Q: The target is the ferrous iron transporter FeoA-like domain-containing protein, and the binder is a nanobody, numbered sequentially along its chain.
Target sequence: MKTLKATPCGQTVKVVKIENKGPIKRRIMDMGITKGVNIFVRKVAPLGDPIEVTVRGYELSLRKADAESIIVE
Starting nanobody: QVQLQESGGGLVQAGGSLRLSCAASGSVSSIYFAGWYRQAPGKEREFVATIFSNGRTYYADSVKGRFTISRDNAKNTVYLQMNSLKPEDTAVYYCAVVARDEDDDEDYEEYWGQGTQVTVSS

In silico complex, binder last:
């Protein structure tokens, strides 16, 4: 299974699940990232952090650590 | 199961105001994401505004400064106050929420209302 962190710029992927439990998962879901949502990876900063995405029509900046927890297909 | 009912649409003159409501009912244990989308004739559905459970909001650039999203958690209701309306705002407005069916953090579901027509005349 692949993660959002490993997703190249220009791709749209669908969230399968959030691997971690507790506060990290809650924070990710509070940003609108939930099972079944499509995420477009707009831009990845030079060190892989942050990752700029479009989700649900709005733009988010994600830390690579959070993106590692987001399982996609 | 969650059901959404939009209301508050109608016909209004340019420069006018409307307030849309979206009431959630059914087996709602928590709402983490709520938002408004719209679809004009011949166009794809587009994002308008969203409000998260922590009160954080996002707006499309085309409505920023004119529309305000809010929520009343006691009533499980989300509102969209639309001011300074333009003919370009004419569309069917849809409410969407992400809510938990049960106290299982793996089972969030996305729910959509039937839509409410907003028509802005010049």
């Amino acid at each position: 299974m692949k993660t959002l962190k490993a997703t190249p710029c220009g791709q749209t992927v669908k969230v399968v699940k959030i691997e971690n439990k507790g506060p990290i998962k809650r924070r990710i879901m509070d940003m609108g990232i939930t099972k079944g949502v499509n995420i477009f990876v707009r831009k990845v900063a030079p060190l892989g952090d942050p990752i700029e995405v479009t989700v649900r029509g709005y733009e988010l900046s994600l830390r690579k650590a959070d993106a590692e927890s987001i399982i996609v297909e | 199961q969650v059901q959404l009912q939009e209301s508050g649409g109608g016909l209004v003159q340019a420069g006018g105001s409307l307030r849309l409501s979206c009431a959630a009912s059914g087996s709602v244990s928590s709402i983490y994401f709520a938002g408004w989308y719209r679809q004009a004739p011949g166009k794809e559905r587009e994002f308008v505004a969203t409000i998260f459970s922590n009160g954080r909001t996002y707006y499309a650039d085309s409505v920023k400064g004119r529309f305000t999203i809010s929520r009343d958690n006691a009533k499980n209701t989300v509102y969209l106050q639309m001011n300074s309306l333009k003919p370009e705002d004419t569309a069917v407005y849809y409410c969407a929420v992400v809510a938990r069916d049960e106290d299982d953090d793996e089972d969030y579901e996305e729910y959509w209302g039937q839509g409410t027509q907003v028509t802005v005349s010049s």
The structures and effects discussed here are what a structure prediction model expects, not measurements, and real binding may differ. The first substitution is Tyr108→Leu, in CDR3. What does the tyrosine do, and what happens without it?

A: In the starting design, the binder's Tyr108 packs against Met29, on a helix of the target. Computed binding stays about the same with leucine, so the starting design remains the best design so far. Leu108 still covers Met29, while two contacts elsewhere disappear: the binder's Tyr58 with the target's Leu60, and its Asp105 with Lys25. The likely reason for the small effect is that either side chain offers Met29 an apolar surface.

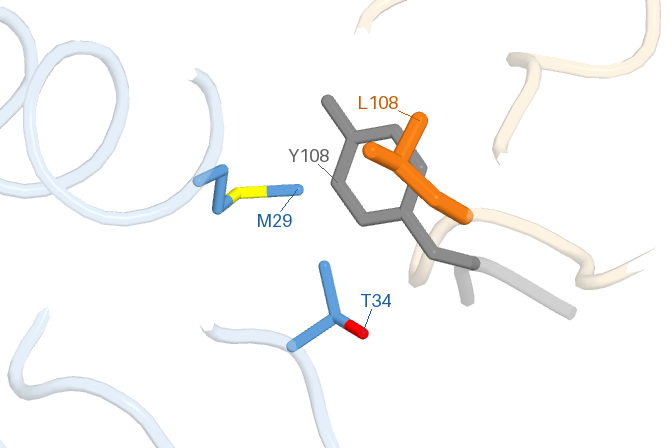
Tyr108→Leu on the binder, with the old side chain in gray, the new one in orange and the target's Met29 and Thr34 in blue. The close-ups each come from a single predicted structure, whose polar contacts are dashed; the description keeps to bonds found in a majority of the models.

Q: Now Tyr32→Val in CDR1, again on the starting design. What is the tyrosine touching?

A: The binder's Tyr32 lies against Arg26 on the target's helix. Replacing it with valine is predicted to boost binding by a large margin, and this becomes the best design so far. Val32 packs on the target's Asp30 instead. Around it, the binder's Arg100 forms a salt bridge with Asp30, and Tyr108 hydrogen-bonds to the same residue; Asp105 loses its packing on Lys25. A plausible reading is that the smaller side chain leaves room for those two polar partners to reach Asp30.

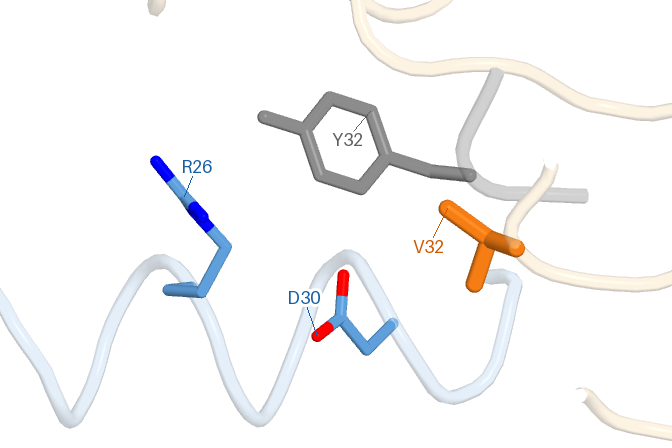
Tyr32→Val on the binder, beside the target's Arg26 and Asp30.

Q: With Val32 kept, the next substitution is Phe52→Glu in CDR2. What does the phenylalanine contribute?

A: Its ring packs on two target residues, Met31 at the end of a helix and Tyr58 on a strand. With glutamate there, computed binding goes down sharply, and the model no longer settles on a clear way for the two proteins to dock. The substitution is dropped. Probably a charged side chain is a poor replacement for an aromatic ring against the largely apolar surface of Met31 and Tyr58.

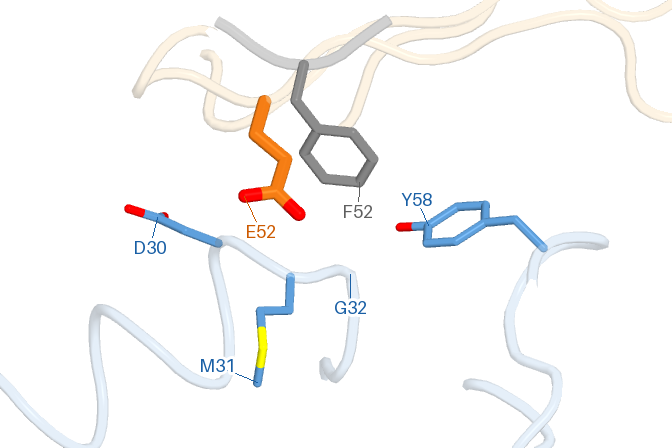
Phe52→Glu on the binder, near the target's Asp30, Met31, Gly32 and Tyr58.

Q: Staying in CDR2, what about Tyr58→Leu? Both proteins have a Tyr58, so which one is changing?

A: The binder's. It packs on the target's own Tyr58 and on Leu60, both on strands. Computed binding goes up with leucine, a clear gain, and the substitution is carried forward. Leu58 keeps the target's Tyr58 but not Leu60. Elsewhere the binder's Phe33 now reaches Asp30, and Glu106 packs on Lys25. Leucine's compact, apolar side chain may simply fit better against the target's tyrosine, though the gains elsewhere could matter as much.

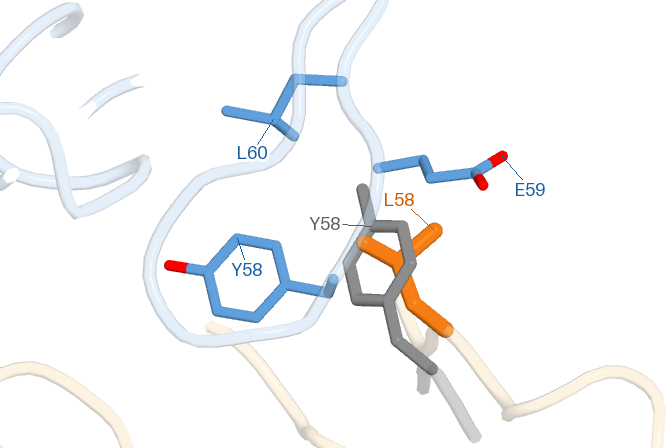
Tyr58→Leu on the binder, facing the target's Tyr58, Glu59 and Leu60.

Q: The next design makes three substitutions at once on that background: Val28→Thr and Ala34→Thr in CDR1, and Val98→Leu in CDR3. Which of these positions touch the target?

A: Only the binder's Val98 does so steadily, packing on Arg56 in a target loop. Together the three are predicted to boost binding, plainly though not dramatically, and all are kept. Leu98 still packs on Arg56, and the binder's Arg100 adds packing on Arg26, while Phe33 gives up contacts with Asp30 and Gly32. Thr28 and Thr34 still have no steady contact. The larger leucine could cover Arg56 better, but this design alone cannot say which substitution earns the gain.

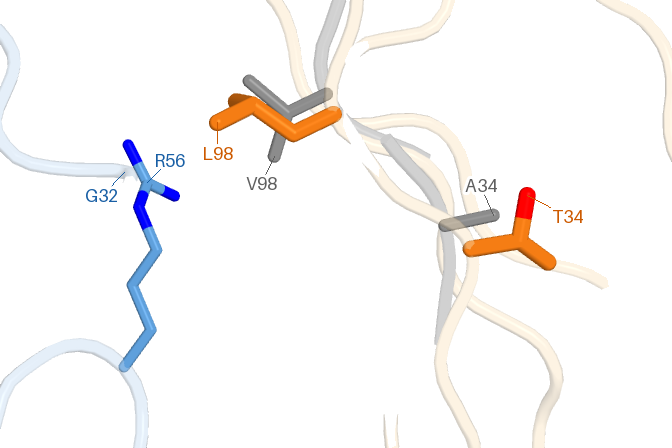
Val98→Leu and Ala34→Thr on the binder, with the target's Gly32 and Arg56.

Q: Next, Asp105→Glu in CDR3. It keeps the negative charge and lengthens the side chain. What is the aspartate doing beforehand?

A: Very little: it only grazes the target's Arg26. The glutamate forms a salt bridge with that arginine, yet computed binding holds level, so the best design so far keeps Asp105. The contacts don't explain why a new charge pair brings no gain.

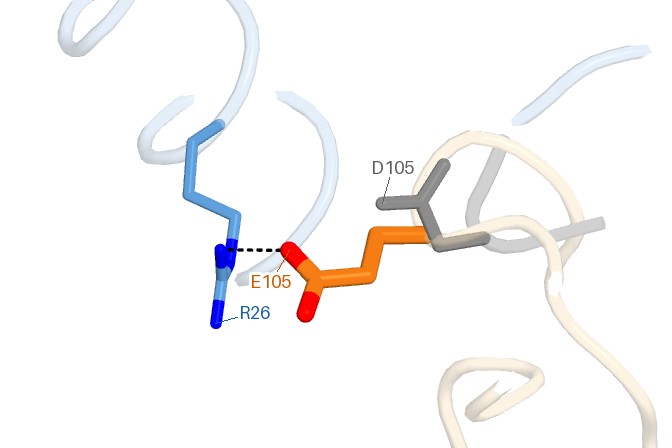
Asp105→Glu on the binder, close to the target's Arg26.

Q: The CDR1 valine can be tested in reverse, with Val32→Tyr. What does it touch now, and what does the tyrosine do in this improved background?

A: The binder's Val32 packs on Asp30. Restoring tyrosine is predicted to diminish binding severely, so valine stays. Tyr32 actually touches more of the target, namely Met29, Asp30 and Thr34, but the binder's Tyr108 loses its hydrogen bond to Asp30. The bulkier ring probably crowds that polar arrangement, and its extra packing doesn't make up for it.

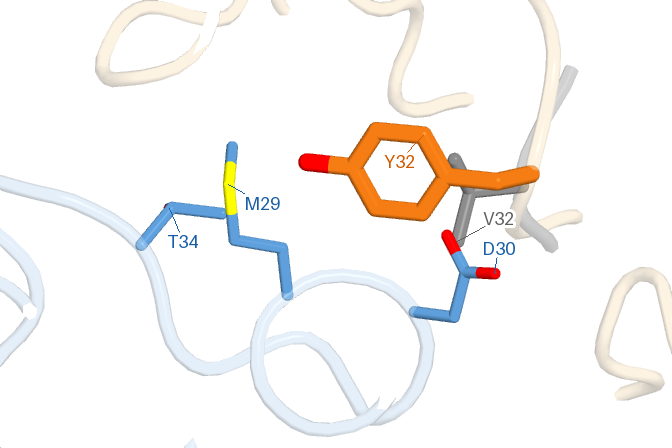
Val32→Tyr on the binder, with the target's Met29, Asp30 and Thr34.

Q: Tyr108→Leu has been tried on the starting design. What does it do on the best design so far?

A: The tyrosine has more to do here. It packs on the target's Met29 and Thr34 and hydrogen-bonds to Asp30. This time computed binding drops a long way, and Tyr108 is retained. Leu108 packs on Gly32 and Thr34, with no hydrogen bond to Asp30, and the binder's Phe33 loses its packing on Arg56. The likeliest cause is that leucine's side chain cannot hydrogen-bond. The same substitution can therefore be neutral in one background and costly in another.

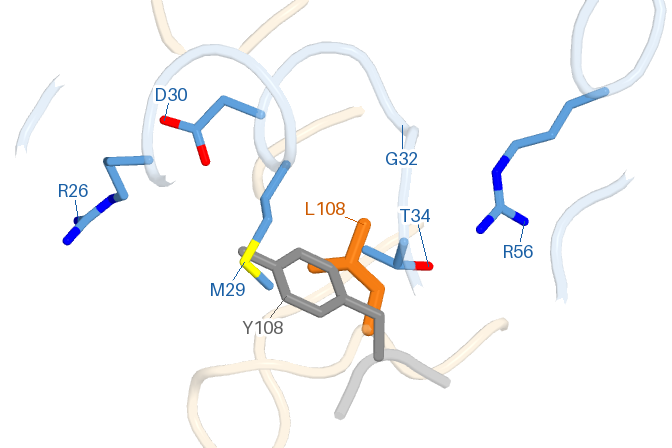
Tyr108→Leu on the improved binder, among the target's Arg26, Met29, Asp30, Gly32, Thr34 and Arg56.

Q: Would a polar side chain do, then? The next substitution is Tyr108→Asn.

A: It gives up the same set of contacts: packing on Met29 and Thr34, and the hydrogen bond to Asp30. Computed binding goes down, though less steeply than with leucine, and the tyrosine stays. Asn108 touches Thr34, and its side chain hydrogen-bonds to the backbone of the target's Lys35. Asparagine is polar but small and has no ring, which may be why it cannot cover Met29 as well.

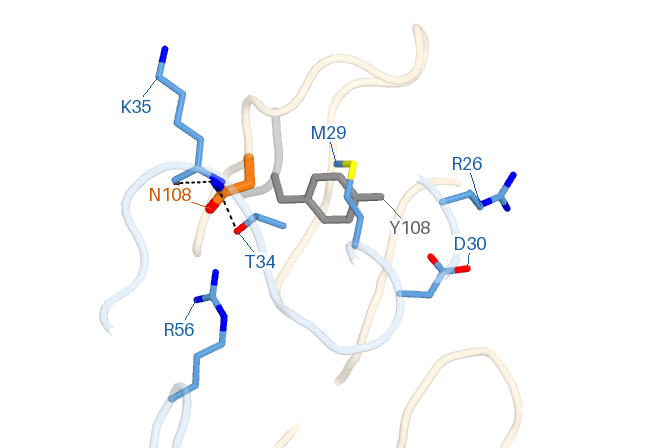
Tyr108→Asn on the binder, near the target's Arg26, Met29, Asp30, Thr34, Lys35 and Arg56.

Q: Another triple: Phe33→Met in CDR1, with Asp105→Phe and Tyr108→Gly in CDR3. What do those three positions hold beforehand?

A: The binder's Phe33 packs on Arg56 and Tyr58, Asp105 only brushes Arg26, and Tyr108 has its contacts with Met29, Thr34 and Asp30. The combination is predicted to diminish binding, and none of it is kept. Met33 retains only Tyr58, Phe105 packs on Lys25, and Gly108 scarcely meets Thr34. There are gains elsewhere: the binder's Leu98 reaches Gly32, Asp104 forms a salt bridge with Lys35, and Glu106 packs on Lys17. Glycine has no side chain to replace tyrosine's contacts, a probable part of the loss, but the three effects cannot be separated.

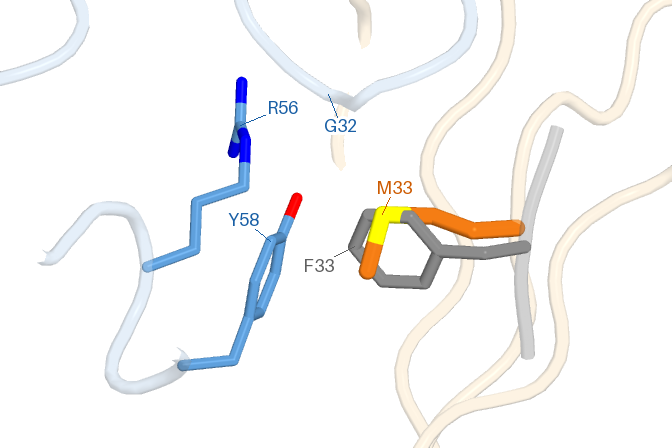
Phe33→Met on the binder, with the target's Gly32, Arg56 and Tyr58.

Q: Back to CDR2, with Phe52→Pro. Is the phenylalanine still making the same contacts?

A: Yes, it packs on the target's Met31 and Tyr58. With proline, computed binding falls heavily, and the substitution is rejected. Pro52 has no steady contact with the target. Proline is smaller and lacks the aromatic ring, so it probably leaves that surface uncovered.

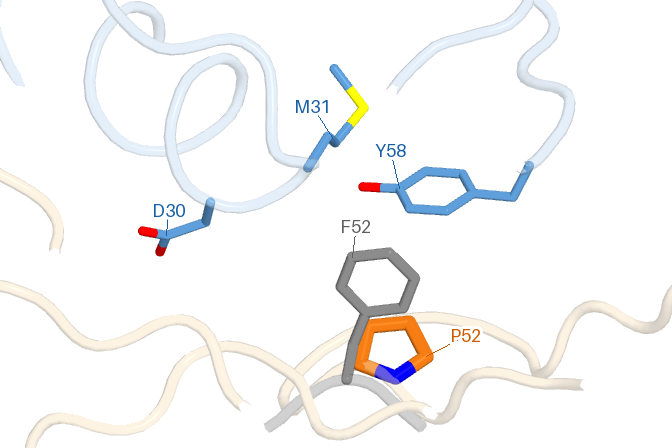
Phe52→Pro on the binder, near the target's Asp30, Met31 and Tyr58.

Q: Phe52→Met keeps a sizeable apolar side chain at that position. How does it fare?

A: The phenylalanine it replaces packs on Met31 and Tyr58. Methionine is also predicted to diminish binding by a large margin, so Phe52 remains. Met52 touches the same two target residues, so the contacts alone don't account for the loss. The missing aromatic ring is a reasonable suspect.

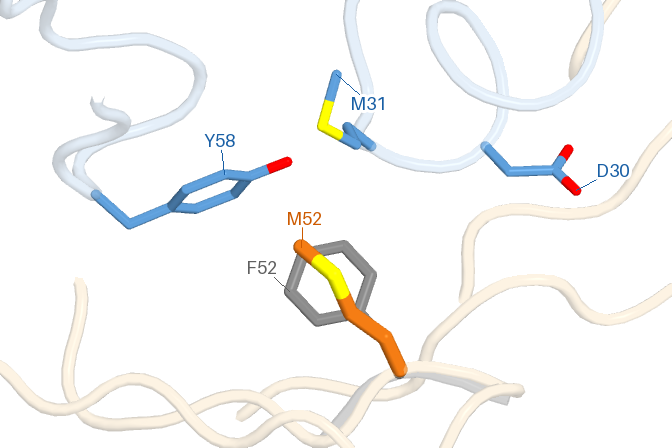
Phe52→Met on the binder, with the target's Asp30, Met31 and Tyr58.

Q: Now Leu98→Asp in CDR3. The leucine packs on Arg56, so could an opposite charge work there?

A: The prediction says no. Computed binding collapses, no clear docking arrangement emerges, and Leu98 stays. Possibly this spot needs apolar bulk, which a short, charged aspartate cannot supply even with an arginine nearby.

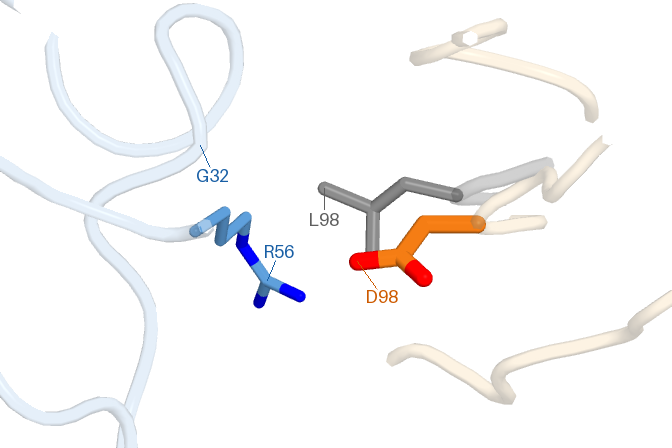
Leu98→Asp on the binder, laid onto the earlier design's pose beside the target's Gly32 and Arg56.

Q: Next, Phe33→Tyr in CDR1, which keeps the ring and adds a hydroxyl. What does that change?

A: The binder's Phe33 packs on the target's Arg56 and Tyr58. Computed binding is essentially unchanged, and the best design so far keeps phenylalanine. Tyr33 packs on the same two residues, so the shared aromatic ring probably does the work while the hydroxyl adds nothing noticeable.

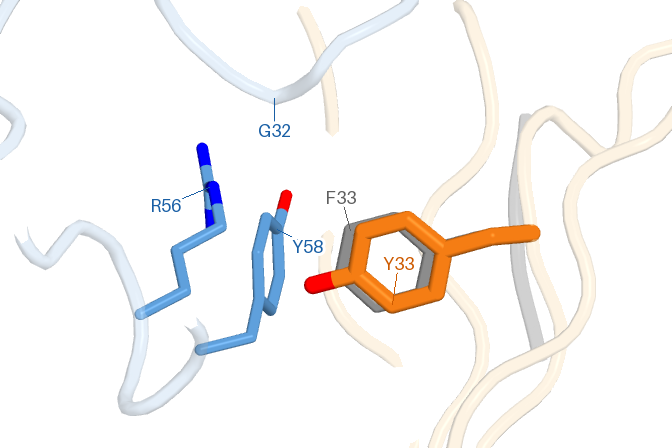
Phe33→Tyr on the binder, with the target's Gly32, Arg56 and Tyr58.

Q: Leu98→Val takes one residue of the earlier triple back on its own. What happens to the packing on Arg56?

A: Leucine's packing there shrinks to a glancing contact with valine. Computed binding goes down, and leucine is kept. The shorter side chain probably covers less of Arg56. This isolates the position: Leu98 matters in this background, while the separate effects of Thr28 and Thr34 stay unknown.

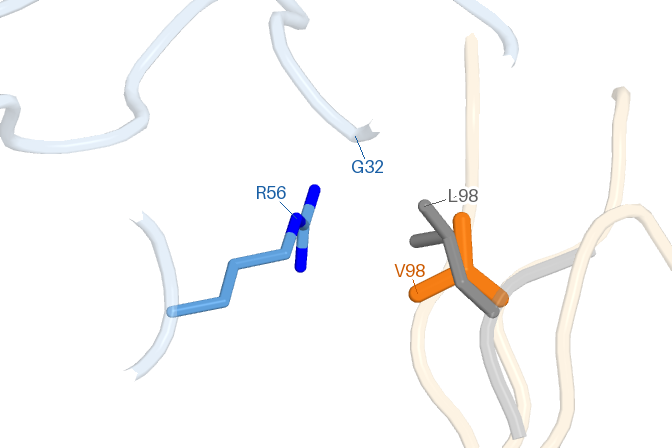
Leu98→Val on the binder, beside the target's Gly32 and Arg56.

Q: At position 108, a negative charge is still untested: Tyr108→Glu. What is at stake?

A: Once more, the tyrosine's packing on Met29 and Thr34 and its hydrogen bond to Asp30. Glutamate is predicted to diminish binding, so it is not adopted. Glu108 still packs on Met29 and Thr34, but the bond to Asp30 is gone. The binder's Leu98 gains Gly32, and Arg100 loses its packing on Arg26. Placing a negative side chain near the negative Asp30 is a likely handicap.

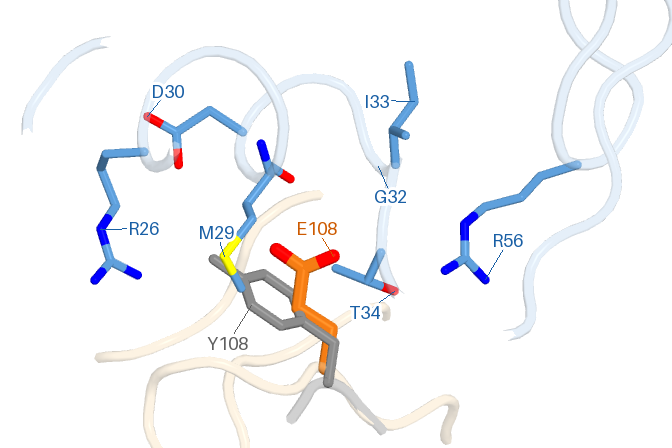
Tyr108→Glu on the binder, among the target's Arg26, Met29, Asp30, Gly32, Ile33, Thr34 and Arg56.

Q: One more triple: Thr50→Arg and Leu58→Pro in CDR2, with Asp105→Asn in CDR3. What do the old residues touch?

A: The binder's Leu58 packs on the target's Tyr58; Thr50 only skims that tyrosine, and Asp105 skims Arg26. Computed binding goes down drastically, and all three are discarded. The binder shifts on the target. Arg50's side chain hydrogen-bonds to the backbone of Glu59, Pro58 has no steady contact, and Asn105 merely grazes Met29. The binder's Phe33 and Tyr37 both lose Arg56, despite new contacts elsewhere. Losing leucine's apolar packing may contribute, but no single substitution can be blamed.

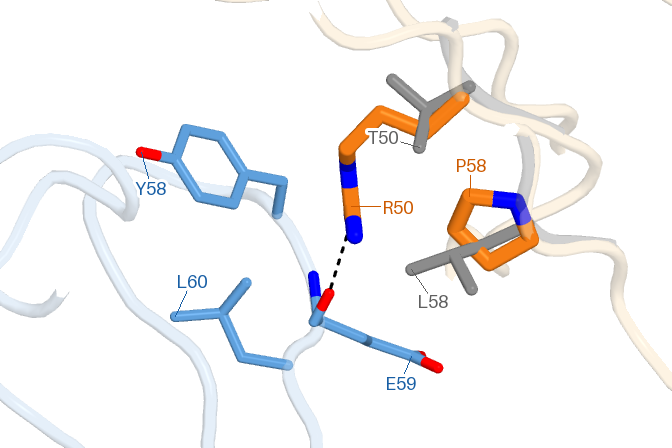
Thr50→Arg and Leu58→Pro on the binder, with the old binder laid onto the new pose near the target's Tyr58, Glu59 and Leu60.

Q: Which design ends up best overall?

A: The one carrying Thr28, Val32, Thr34, Leu58 and Leu98. Its computed binding is far above that of the starting design, and the model is confident of its interface.
Final nanobody: QVQLQESGGGLVQAGGSLRLSCAASGSTSSIVFTGWYRQAPGKEREFVATIFSNGRTLYADSVKGRFTISRDNAKNTVYLQMNSLKPEDTAVYYCAVLARDEDDDEDYEEYWGQGTQVTVSS

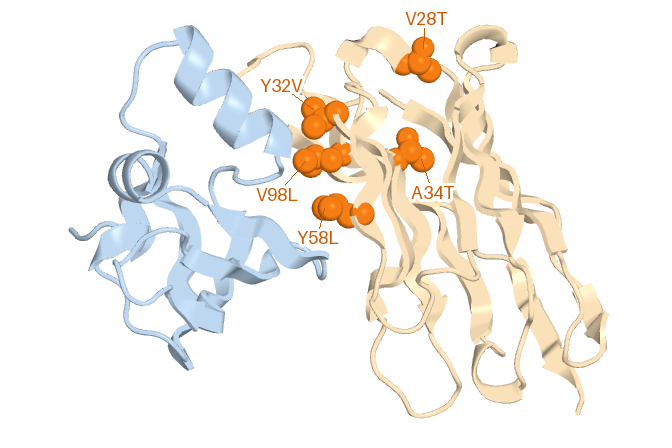
The whole final complex, with the target in pale blue, the binder in pale orange and the side chains that differ from the start as orange spheres.

Q: What, then, does this target want from a binder?

A: The predictions favor an aromatic and apolar core with a few well-placed polar contacts. At binder position 52, they favor phenylalanine against the target's Met31 and Tyr58; glutamate, proline and methionine all cost heavily. Position 33 accepts phenylalanine or tyrosine equally. Position 58 prefers leucine to tyrosine, and proline is doubtful, having failed only in company. Position 98 wants leucine over Arg56: valine is weaker and aspartate far worse.

Around the target's Asp30, a small valine at position 32 works with Tyr108 and Arg100. Tyrosine at 32 is best avoided. In the improved background, position 108 wants tyrosine, which combines packing with a hydrogen bond; leucine, asparagine and glutamate all fall short. Position 105 is more forgiving, since glutamate does as well as aspartate.

Glu106 and Glu110 form salt bridges with the target's Lys25 and Arg56, and are sensible to keep, though neither they nor Arg100 are tested by substitution. More contacts do not guarantee stronger predicted binding, and a substitution is worth retesting when its surroundings change.